# Designing a minibinder for an Olleya TerB family protein

The target is a TerB family tellurite resistance protein from Olleya.

Target sequence: MSNSTNLQQQLYQNLGKLFYAIAMSDGVVENSEIEALKKAVHNLWNNSKDAVVMVDAFHWLNDDREYTSEQCFKSFTQFKKANQDLFSEEIKKKIKDTAIAIASSFAKTNKSELLLLAKLEIELNKD

Starting binder: SDEEKDFYVDIIVKLIGNPKIRKKLKKVLKKLNKEIVETIFEAIEEGGGDLSPKELKAIFKIIISVLKHRNPNEEDEVKFLKELIKILD

Predicted complex (target, then binder):
Amino acid sequence: MSNSTNLQQQLYQNLGKLFYAIAMSDGVVENSEIEALKKAVHNLWNNSKDAVVMVDAFHWLNDDREYTSEQCFKSFTQFKKANQDLFSEEIKKKIKDTAIAIASSFAKTNKSELLLLAKLEIELNKD
Amino acid sequence: SDEEKDFYVDIIVKLIGNPKIRKKLKKVLKKLNKEIVETIFEAIEEGGGDLSPKELKAIFKIIISVLKHRNPNEEDEVKFLKELIKILD
């Protein structure tokens, strides 16, 4: 019972790690990427209390700068692998749409973001 | 320039095309605009030049998603990228 609430919070924290990994993929988090995430939380995730956890985790990682894009992505994939039941088709679609919005917020999607998004596509289709 | 695009296309075909599909790949890649061809090449290079067909199809799917996000009316480039995915099936 309390574990399902804790897992929901962990889900959104790990989504924050994922979206930070995407935004940080070339070593720089652009303001347009932050705004794209905030817009996606409002439009796709209904700006819920749980979805705000995602934004808080992103900001903490961006303020801290101790973890690389690759470390954050790996942490997310490990969480997804351990908790596949949390990743409904609806959740997967929201994840992909949010990731695309972040990557598309800059004038040109860079090669690092593109490759990371391809890895995400493969990971989410592994069920 | 057209010469620069043809250079990228030739390299891409050698990196990802086996002999059976190289002609088909080249034909479709030449239809794409230079920016997209360059993007495909850079993604393959970043991946170490040895991406599997599964990884390549994922890259093409992501480029489609980005194009549609930026311009929902984008039809030609999306069509050509879908053709590339089919060739790799």

Every structure and outcome here comes from computational prediction rather than from measurement.

## T39V, E46D and R70K

Problem: In the starting binder, Thr39 grazes target Lys108 and Leu114. Glu46 rests against target Lys111 and Leu115 and hydrogen-bonds to Ser112, while Arg70 hydrogen-bonds to target Thr109 and the Phe106 backbone. Does this triple mutant show enhanced predicted affinity over the start?

Solution: No, diminished. The binder shifts, placing Val39 against target Leu114, while Asp46 and Lys70 form salt bridges with target Lys119 and Glu113, respectively. Binder Lys54 and Ala58 leave target Ile122, a loss that may outweigh the new charge pairs, though no single mutation can be blamed.

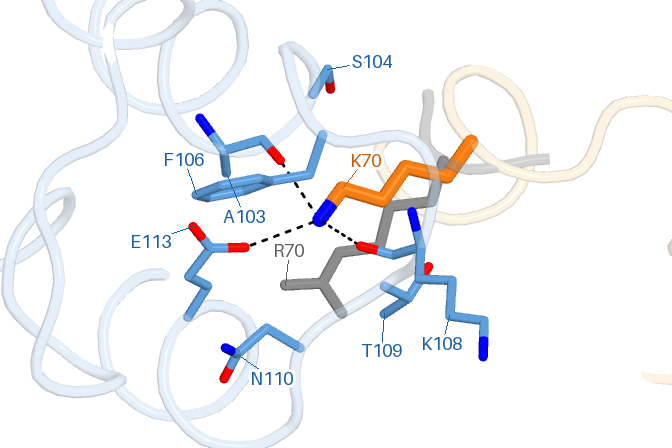
R70K near target Lys108, Thr109 and Glu113, with the old binder overlaid on the new pose (old side chain gray, new orange, target residues blue). Dashes in these pictures mark polar contacts in a single prediction; only those that persist from model to model count as bonds in the text.

## I59V

Problem: Ile59, in binder helix 4, lies against target Leu114. Is I59V predicted to harm or help the complex?

Solution: Neither; it is roughly neutral, and the starting design remains the current lead. Valine keeps the same contact, so the missing carbon seems to matter little in this pose.

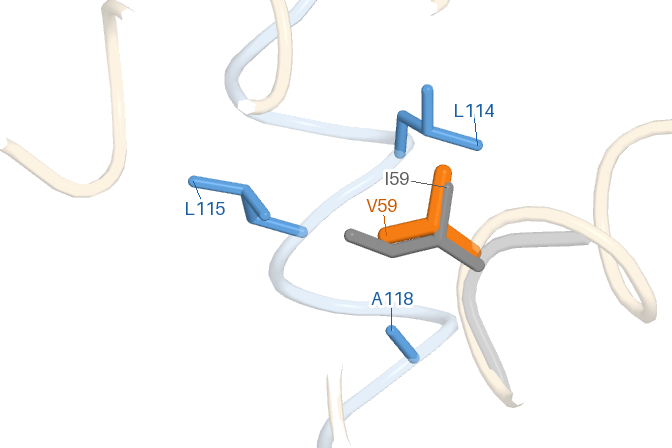
I59V beside target Leu114, Leu115 and Ala118.

## E35L

Problem: Glu35, in binder helix 3, only brushes target Lys108. Would E35L be a step backward?

Solution: Yes, predicted binding worsens. The pose changes and Leu35 merely skims target Thr109 and Lys111. Binder Glu38 and Glu42 gain salt bridges to that lysine, but Glu46 loses its hydrogen bond to target Ser112. Leucine probably finds too little to bury in this polar patch.

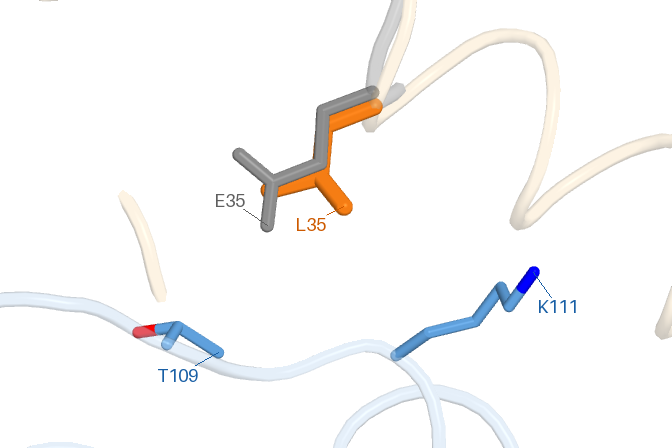
E35L near target Thr109 and Lys111, with the old binder overlaid on the new pose.

## E46F

Problem: Glu46, in binder helix 3, contacts target Lys111, Ser112 and Leu115. Does the E46F candidate show enhanced computed affinity over the current lead?

Solution: Yes, enhanced, and E46F is carried forward. The binder repositions, with Phe46 against target Phe73, Lys119 and Ile122. These offer a ring, a long lysine stem and a branched hydrocarbon, likely a good setting for an aromatic side chain. Binder Thr39 now meets target Leu115, and binder Glu38 and Glu42 form salt bridges with target Lys111.

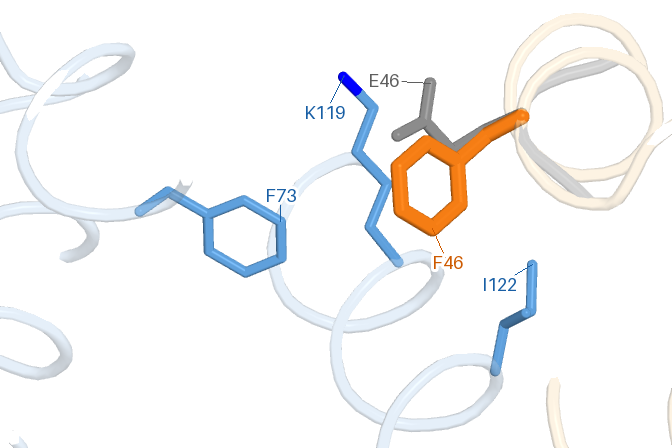
E46F with target Phe73, Lys119 and Ile122, the old binder overlaid on the new pose.

## I36V

Problem: Ile36, in binder helix 3, lightly touches target Leu114. Is I36V harmful or helpful to the modelled complex?

Solution: Harmful. Val36 has no lasting contact with the target, and binder Val66 trades target Ile100 for Leu117. The longer isoleucine may support neighbouring interface residues despite its marginal direct role.

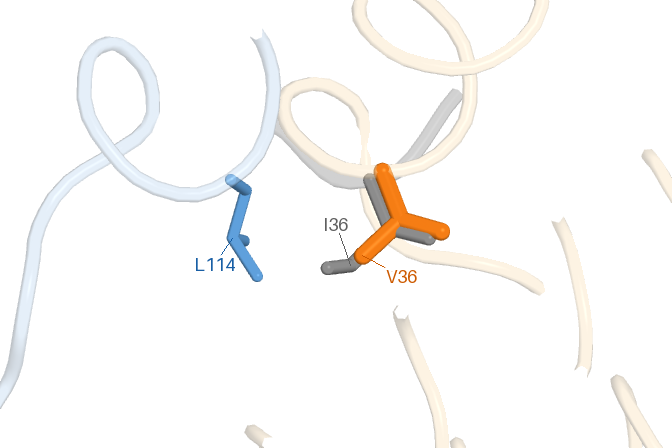
I36V near target Leu114.

## I59V with Phe46 in place

Problem: In the current lead's pose, binder Ile59 sits against target Ile122. Would I59V be a step backward here?

Solution: Yes, binding is expected to worsen. Val59 still reaches target Ile122, and contacts appear elsewhere, but binder Ser65 and Val66 both lose target Ile100. A previously neutral trim may now alter how helix 4 lies.

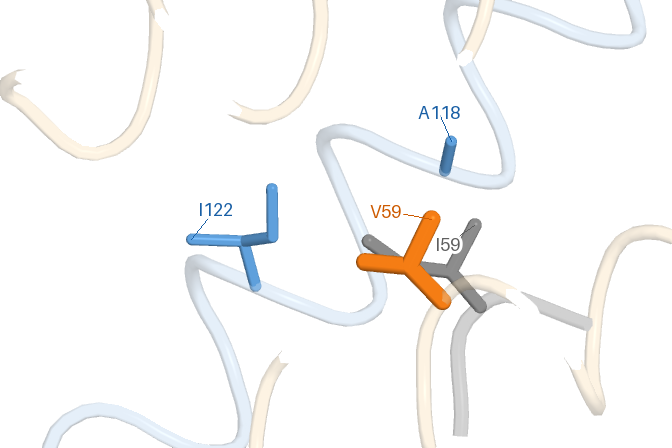
I59V beside target Ala118 and Ile122.

## L51A, I59Q and R70Y

Problem: Binder loop residue Leu51 grazes target Ile122, on which binder Ile59 rests. Arg70, in another binder loop, leans on target Lys108 and Thr109. Does this candidate show enhanced predicted affinity?

Solution: No, greatly diminished, and no reliable bound arrangement emerges. Removing hydrocarbon around target Ile122 or replacing the flexible arginine with a ring could each be costly, but their effects cannot be separated.

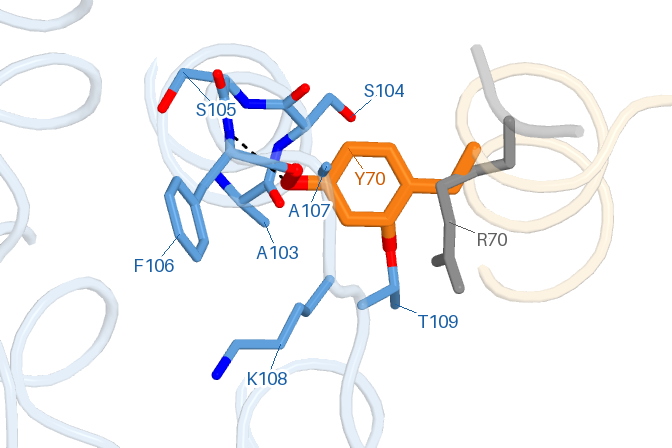
R70Y near the target segment from Ala103 to Thr109.

## R70D

Problem: Binder Arg70 lies along the target's loop at Lys108 and Thr109. Is reversing its charge predicted to be harmful or helpful?

Solution: Harmful. Asp70 retains both contacts and adds hydrogen bonds to target Ser104 and Thr109. However, binder Ser65 and Val66 lose target Ile100, and Val66 also loses target Ala103. The short side chain perhaps makes its bonds at the expense of helix 4 packing.

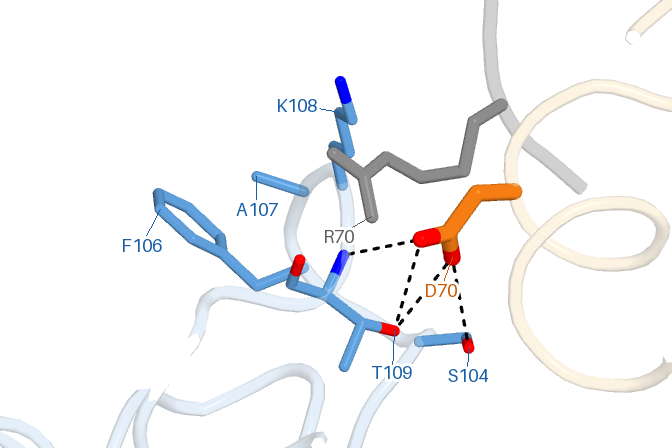
R70D with target Ser104, Lys108 and Thr109.

## E35D

Problem: Binder Glu35 now makes glancing contact with target Lys111. Would E35D set the binder back?

Solution: No, it is a predicted step forward and joins E46F in the current lead. Asp35 settles against target Lys111, and binder Arg70 gains contact with target Phe106. Unlike the earlier leucine, aspartate keeps a negative charge near the lysine, and its shorter reach may fit better than glutamate's.

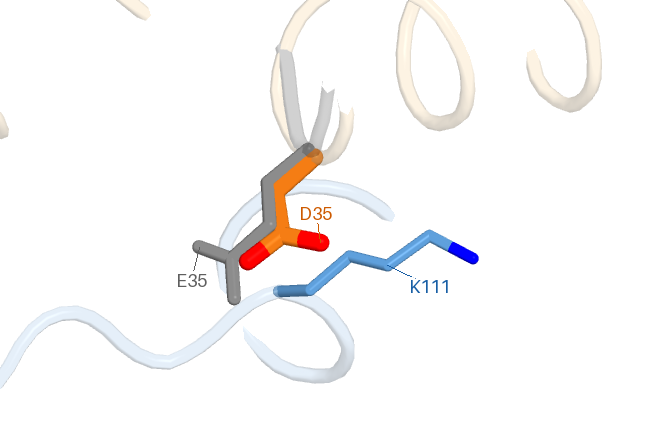
E35D beside target Lys111.

## T39L, E42A and E74I

Problem: Binder Thr39 touches target Leu114 and Leu115. Glu42 also meets that second leucine and forms a salt bridge with target Lys111, while Glu74, in binder helix 5, hydrogen-bonds to target Thr109. Do these mutations enhance computed affinity?

Solution: No, it falls sharply, leaving the binder's placement uncertain. Alanine and isoleucine cannot replace the glutamates' polar bonds, and leucine may crowd position 39. Any of these could contribute.

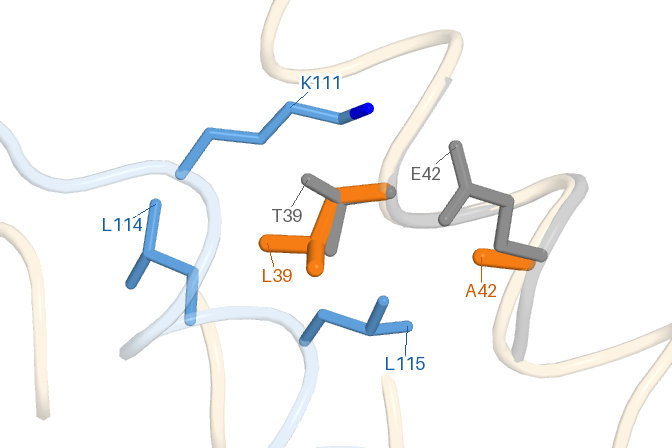
T39L and E42A near target Lys111, Leu114 and Leu115, with the candidate overlaid on the earlier pose.

## F46L

Problem: Binder Phe46 nestles among target Phe73, Lys119 and Ile122. Does F46L harm or help the modelled complex?

Solution: It harms it severely. Leu46 touches target Leu115 and Lys119 but misses Phe73 and Ile122, and binder Asp35 and Thr39 also lose contacts. Hydrophobicity alone appears insufficient, and the ring's size and flat shape probably matter.

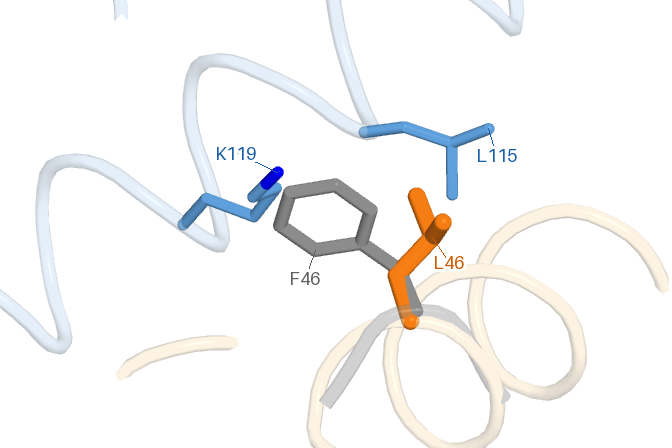
F46L with target Leu115 and Lys119, the old binder overlaid on the new pose.

## F46D, S65K and R70A

Problem: Binder Phe46 occupies the patch around target Phe73, and Ser65 touches target Ile100. Binder Arg70 now contacts target Phe106 and Thr109, hydrogen-bonds to the Ala103 and Lys108 backbones, and pairs with Glu113. Would replacing all three be a step backward?

Solution: Yes, predicted binding worsens greatly, with no dependable pose. Losing the ring is a plausible cause, given F46L, but alanine also cannot make arginine's polar bonds.

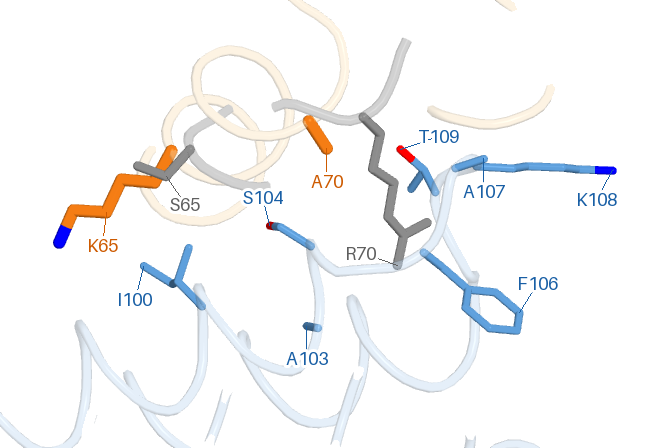
R70A and S65K near target Ile100, Ala103, Phe106 and Thr109.

## V66R

Problem: Val66, in binder helix 4, faces target Ile100, Ala103, Leu114 and Leu117. Does V66R show enhanced predicted affinity over the current lead?

Solution: No, much diminished. Arg66 makes hydrogen bonds with target Ala103, Ser104 and Thr109 and a salt bridge with Glu113. Yet binder positions 62, 65 and 66 all lose target Ile100. A bulky, charged group in this largely nonpolar site probably costs more than its bonds repay.

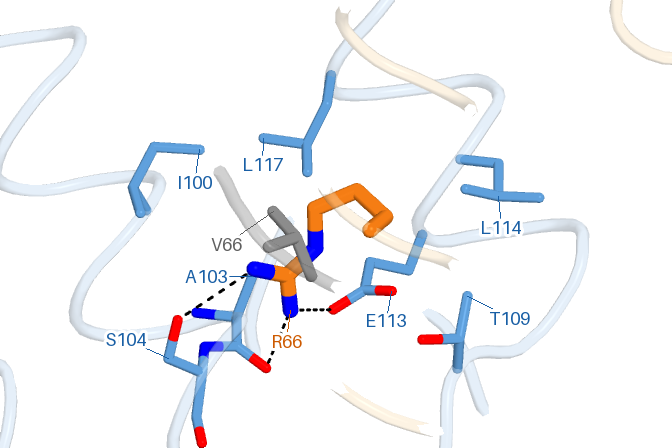
V66R among target Ile100, Ser104, Glu113 and Leu114.

## V66A

Problem: Binder Val66 contacts target Ile100, Ala103, Leu114 and Leu117. Is shrinking it to alanine expected to harm or help binding?

Solution: It is predicted to help, and V66A is kept. Ala66 gives up valine's packing, but its backbone hydrogen-bonds to target Ser104. Binder Ile62 gains target Lys96 and binder Leu67 gains target Leu114, although Arg70 loses its bond to the target's Lys108 backbone. Together with V66R, this suggests that a small residue lets the helix seat better.

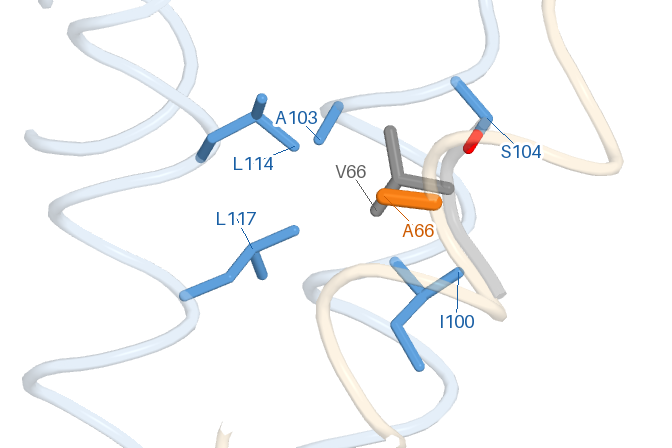
V66A among target Ile100, Ala103, Ser104, Leu114 and Leu117.

## L67E

Problem: Leu67, in binder helix 4, rests on target Leu114. Would L67E be a step backward?

Solution: Yes, computed binding is far worse. Glu67 scarcely reaches the target leucine, binder Glu42 loses its salt bridge to target Lys111, and Ile62 parts from target Lys96. A carboxylate likely pays heavily for shedding water beside this hydrophobic surface.

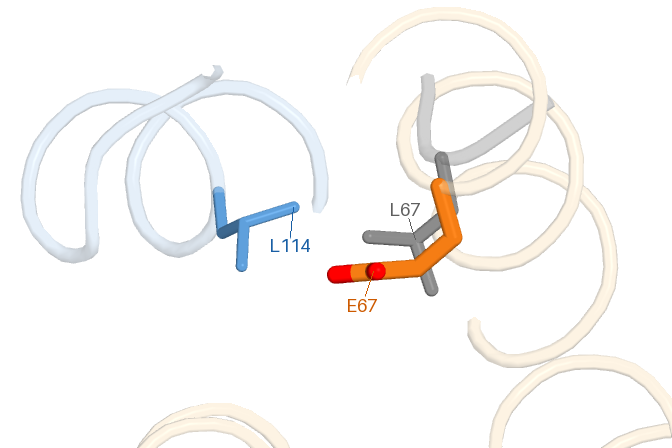
L67E beside target Leu114.

## F46D, I59V and I63L

Problem: Binder Phe46 contacts target Phe73, Lys119 and Ile122, sharing the last with binder Ile59. Ile63, in binder helix 4, skims target Leu114. Does this candidate show enhanced modelled affinity?

Solution: No, greatly diminished. Val59 keeps target Ile122 and Leu63 packs more fully against target Leu114, but Asp46 retains only target Lys119. The missing ring is the likeliest cause, though this combination does not isolate it.

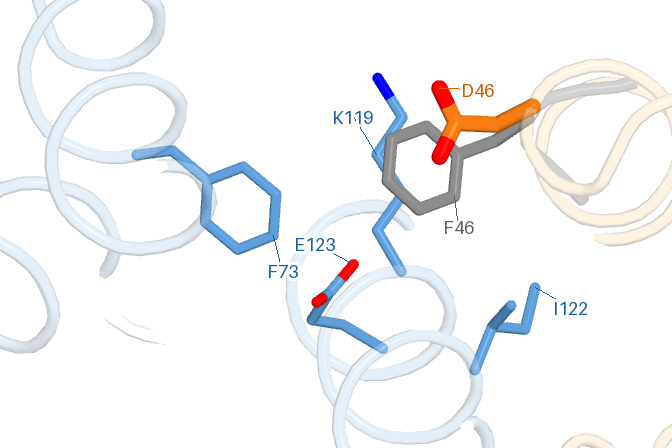
F46D near target Phe73, Lys119, Ile122 and Glu123.

## I59V, S65K and K68E

Problem: Along binder helix 4, Ile59 meets target Ile122, Ser65 meets target Ile100, and Lys68 has no persistent target partner. Are these mutations together harmful or helpful?

Solution: Helpful, by prediction, and all three enter the current lead. Val59 and Lys65 keep the same partners, and Glu68 stays off the interface, so the contacts do not explain the gain. I59V alone is neutral or unfavorable in earlier designs, and no single mutation can take the credit.

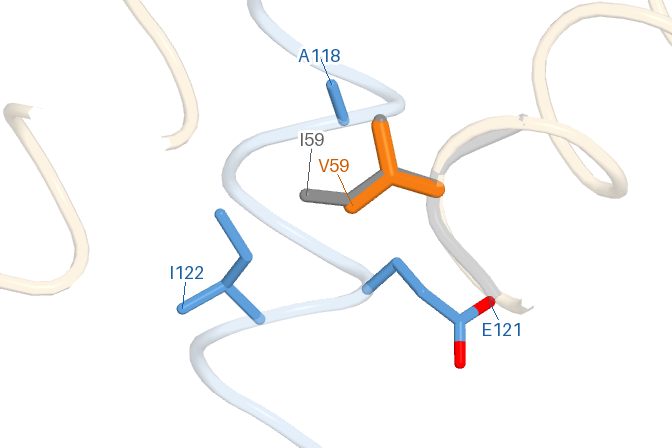
I59V with target Ala118, Glu121 and Ile122.

## F46D

Problem: Binder Phe46 still lies against target Phe73, Lys119 and Ile122. Would F46D alone be a step backward?

Solution: Yes, predicted binding worsens drastically, and no convincing pose is found. Here the loss belongs to position 46 alone. Aspartate is probably too short and polar for the patch, and target Glu123 may repel it.

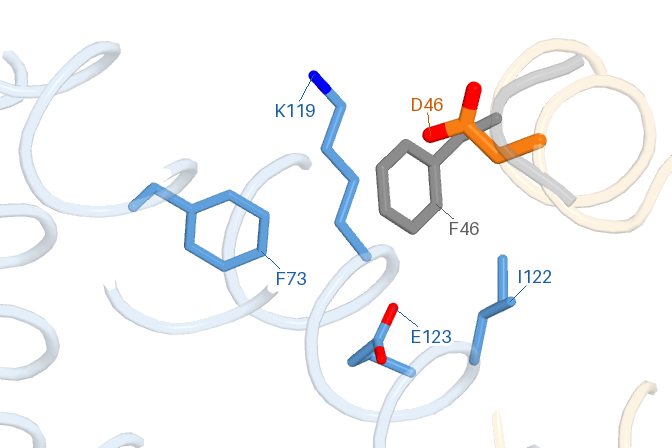
F46D near target Phe73, Lys119, Ile122 and Glu123, with the candidate overlaid on the earlier pose.

## The resulting design

The best design carries E35D, E46F, I59V, S65K, V66A and K68E. It is predicted to bind far better than the start, with a confidently modelled interface.

Final binder: SDEEKDFYVDIIVKLIGNPKIRKKLKKVLKKLNKDIVETIFEAIEFGGGDLSPKELKAVFKIIIKALEHRNPNEEDEVKFLKELIKILD

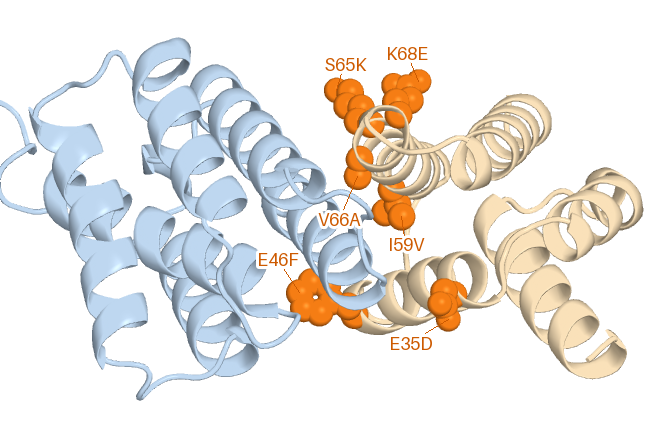
The whole final complex, with the target pale blue, the binder pale orange and side chains that differ from the start as orange spheres.

## What this target wants

On binder helix 3, the predictions favor phenylalanine at position 46, against target Phe73, Lys119 and Ile122. They also favor acidic residues around target Lys111: binder Asp35 touches it, while Glu38 and Glu42 form salt bridges. Binder Thr39 covers target Leu114 and Leu115.

On helix 4, the favored design relies mainly on nonpolar packing. Binder Ile62 spans target Lys96, Ile100, Leu117 and Glu121, Leu67 covers target Leu114, and Val59 joins loop residue Leu51 on target Ile122. The choice between valine and isoleucine at 59 appears to depend on context. A small alanine suits position 66, and Arg70, just past the helix, hydrogen-bonds to the target backbone at Ser104 and Phe106.

The predictions disfavor leucine or aspartate at binder position 46, leucine at 35, valine at 36, arginine at 66, glutamate at 67 and aspartate at 70. Extra polar bonds appear to be a poor trade when they cost helix 4 its packing against target Ile100.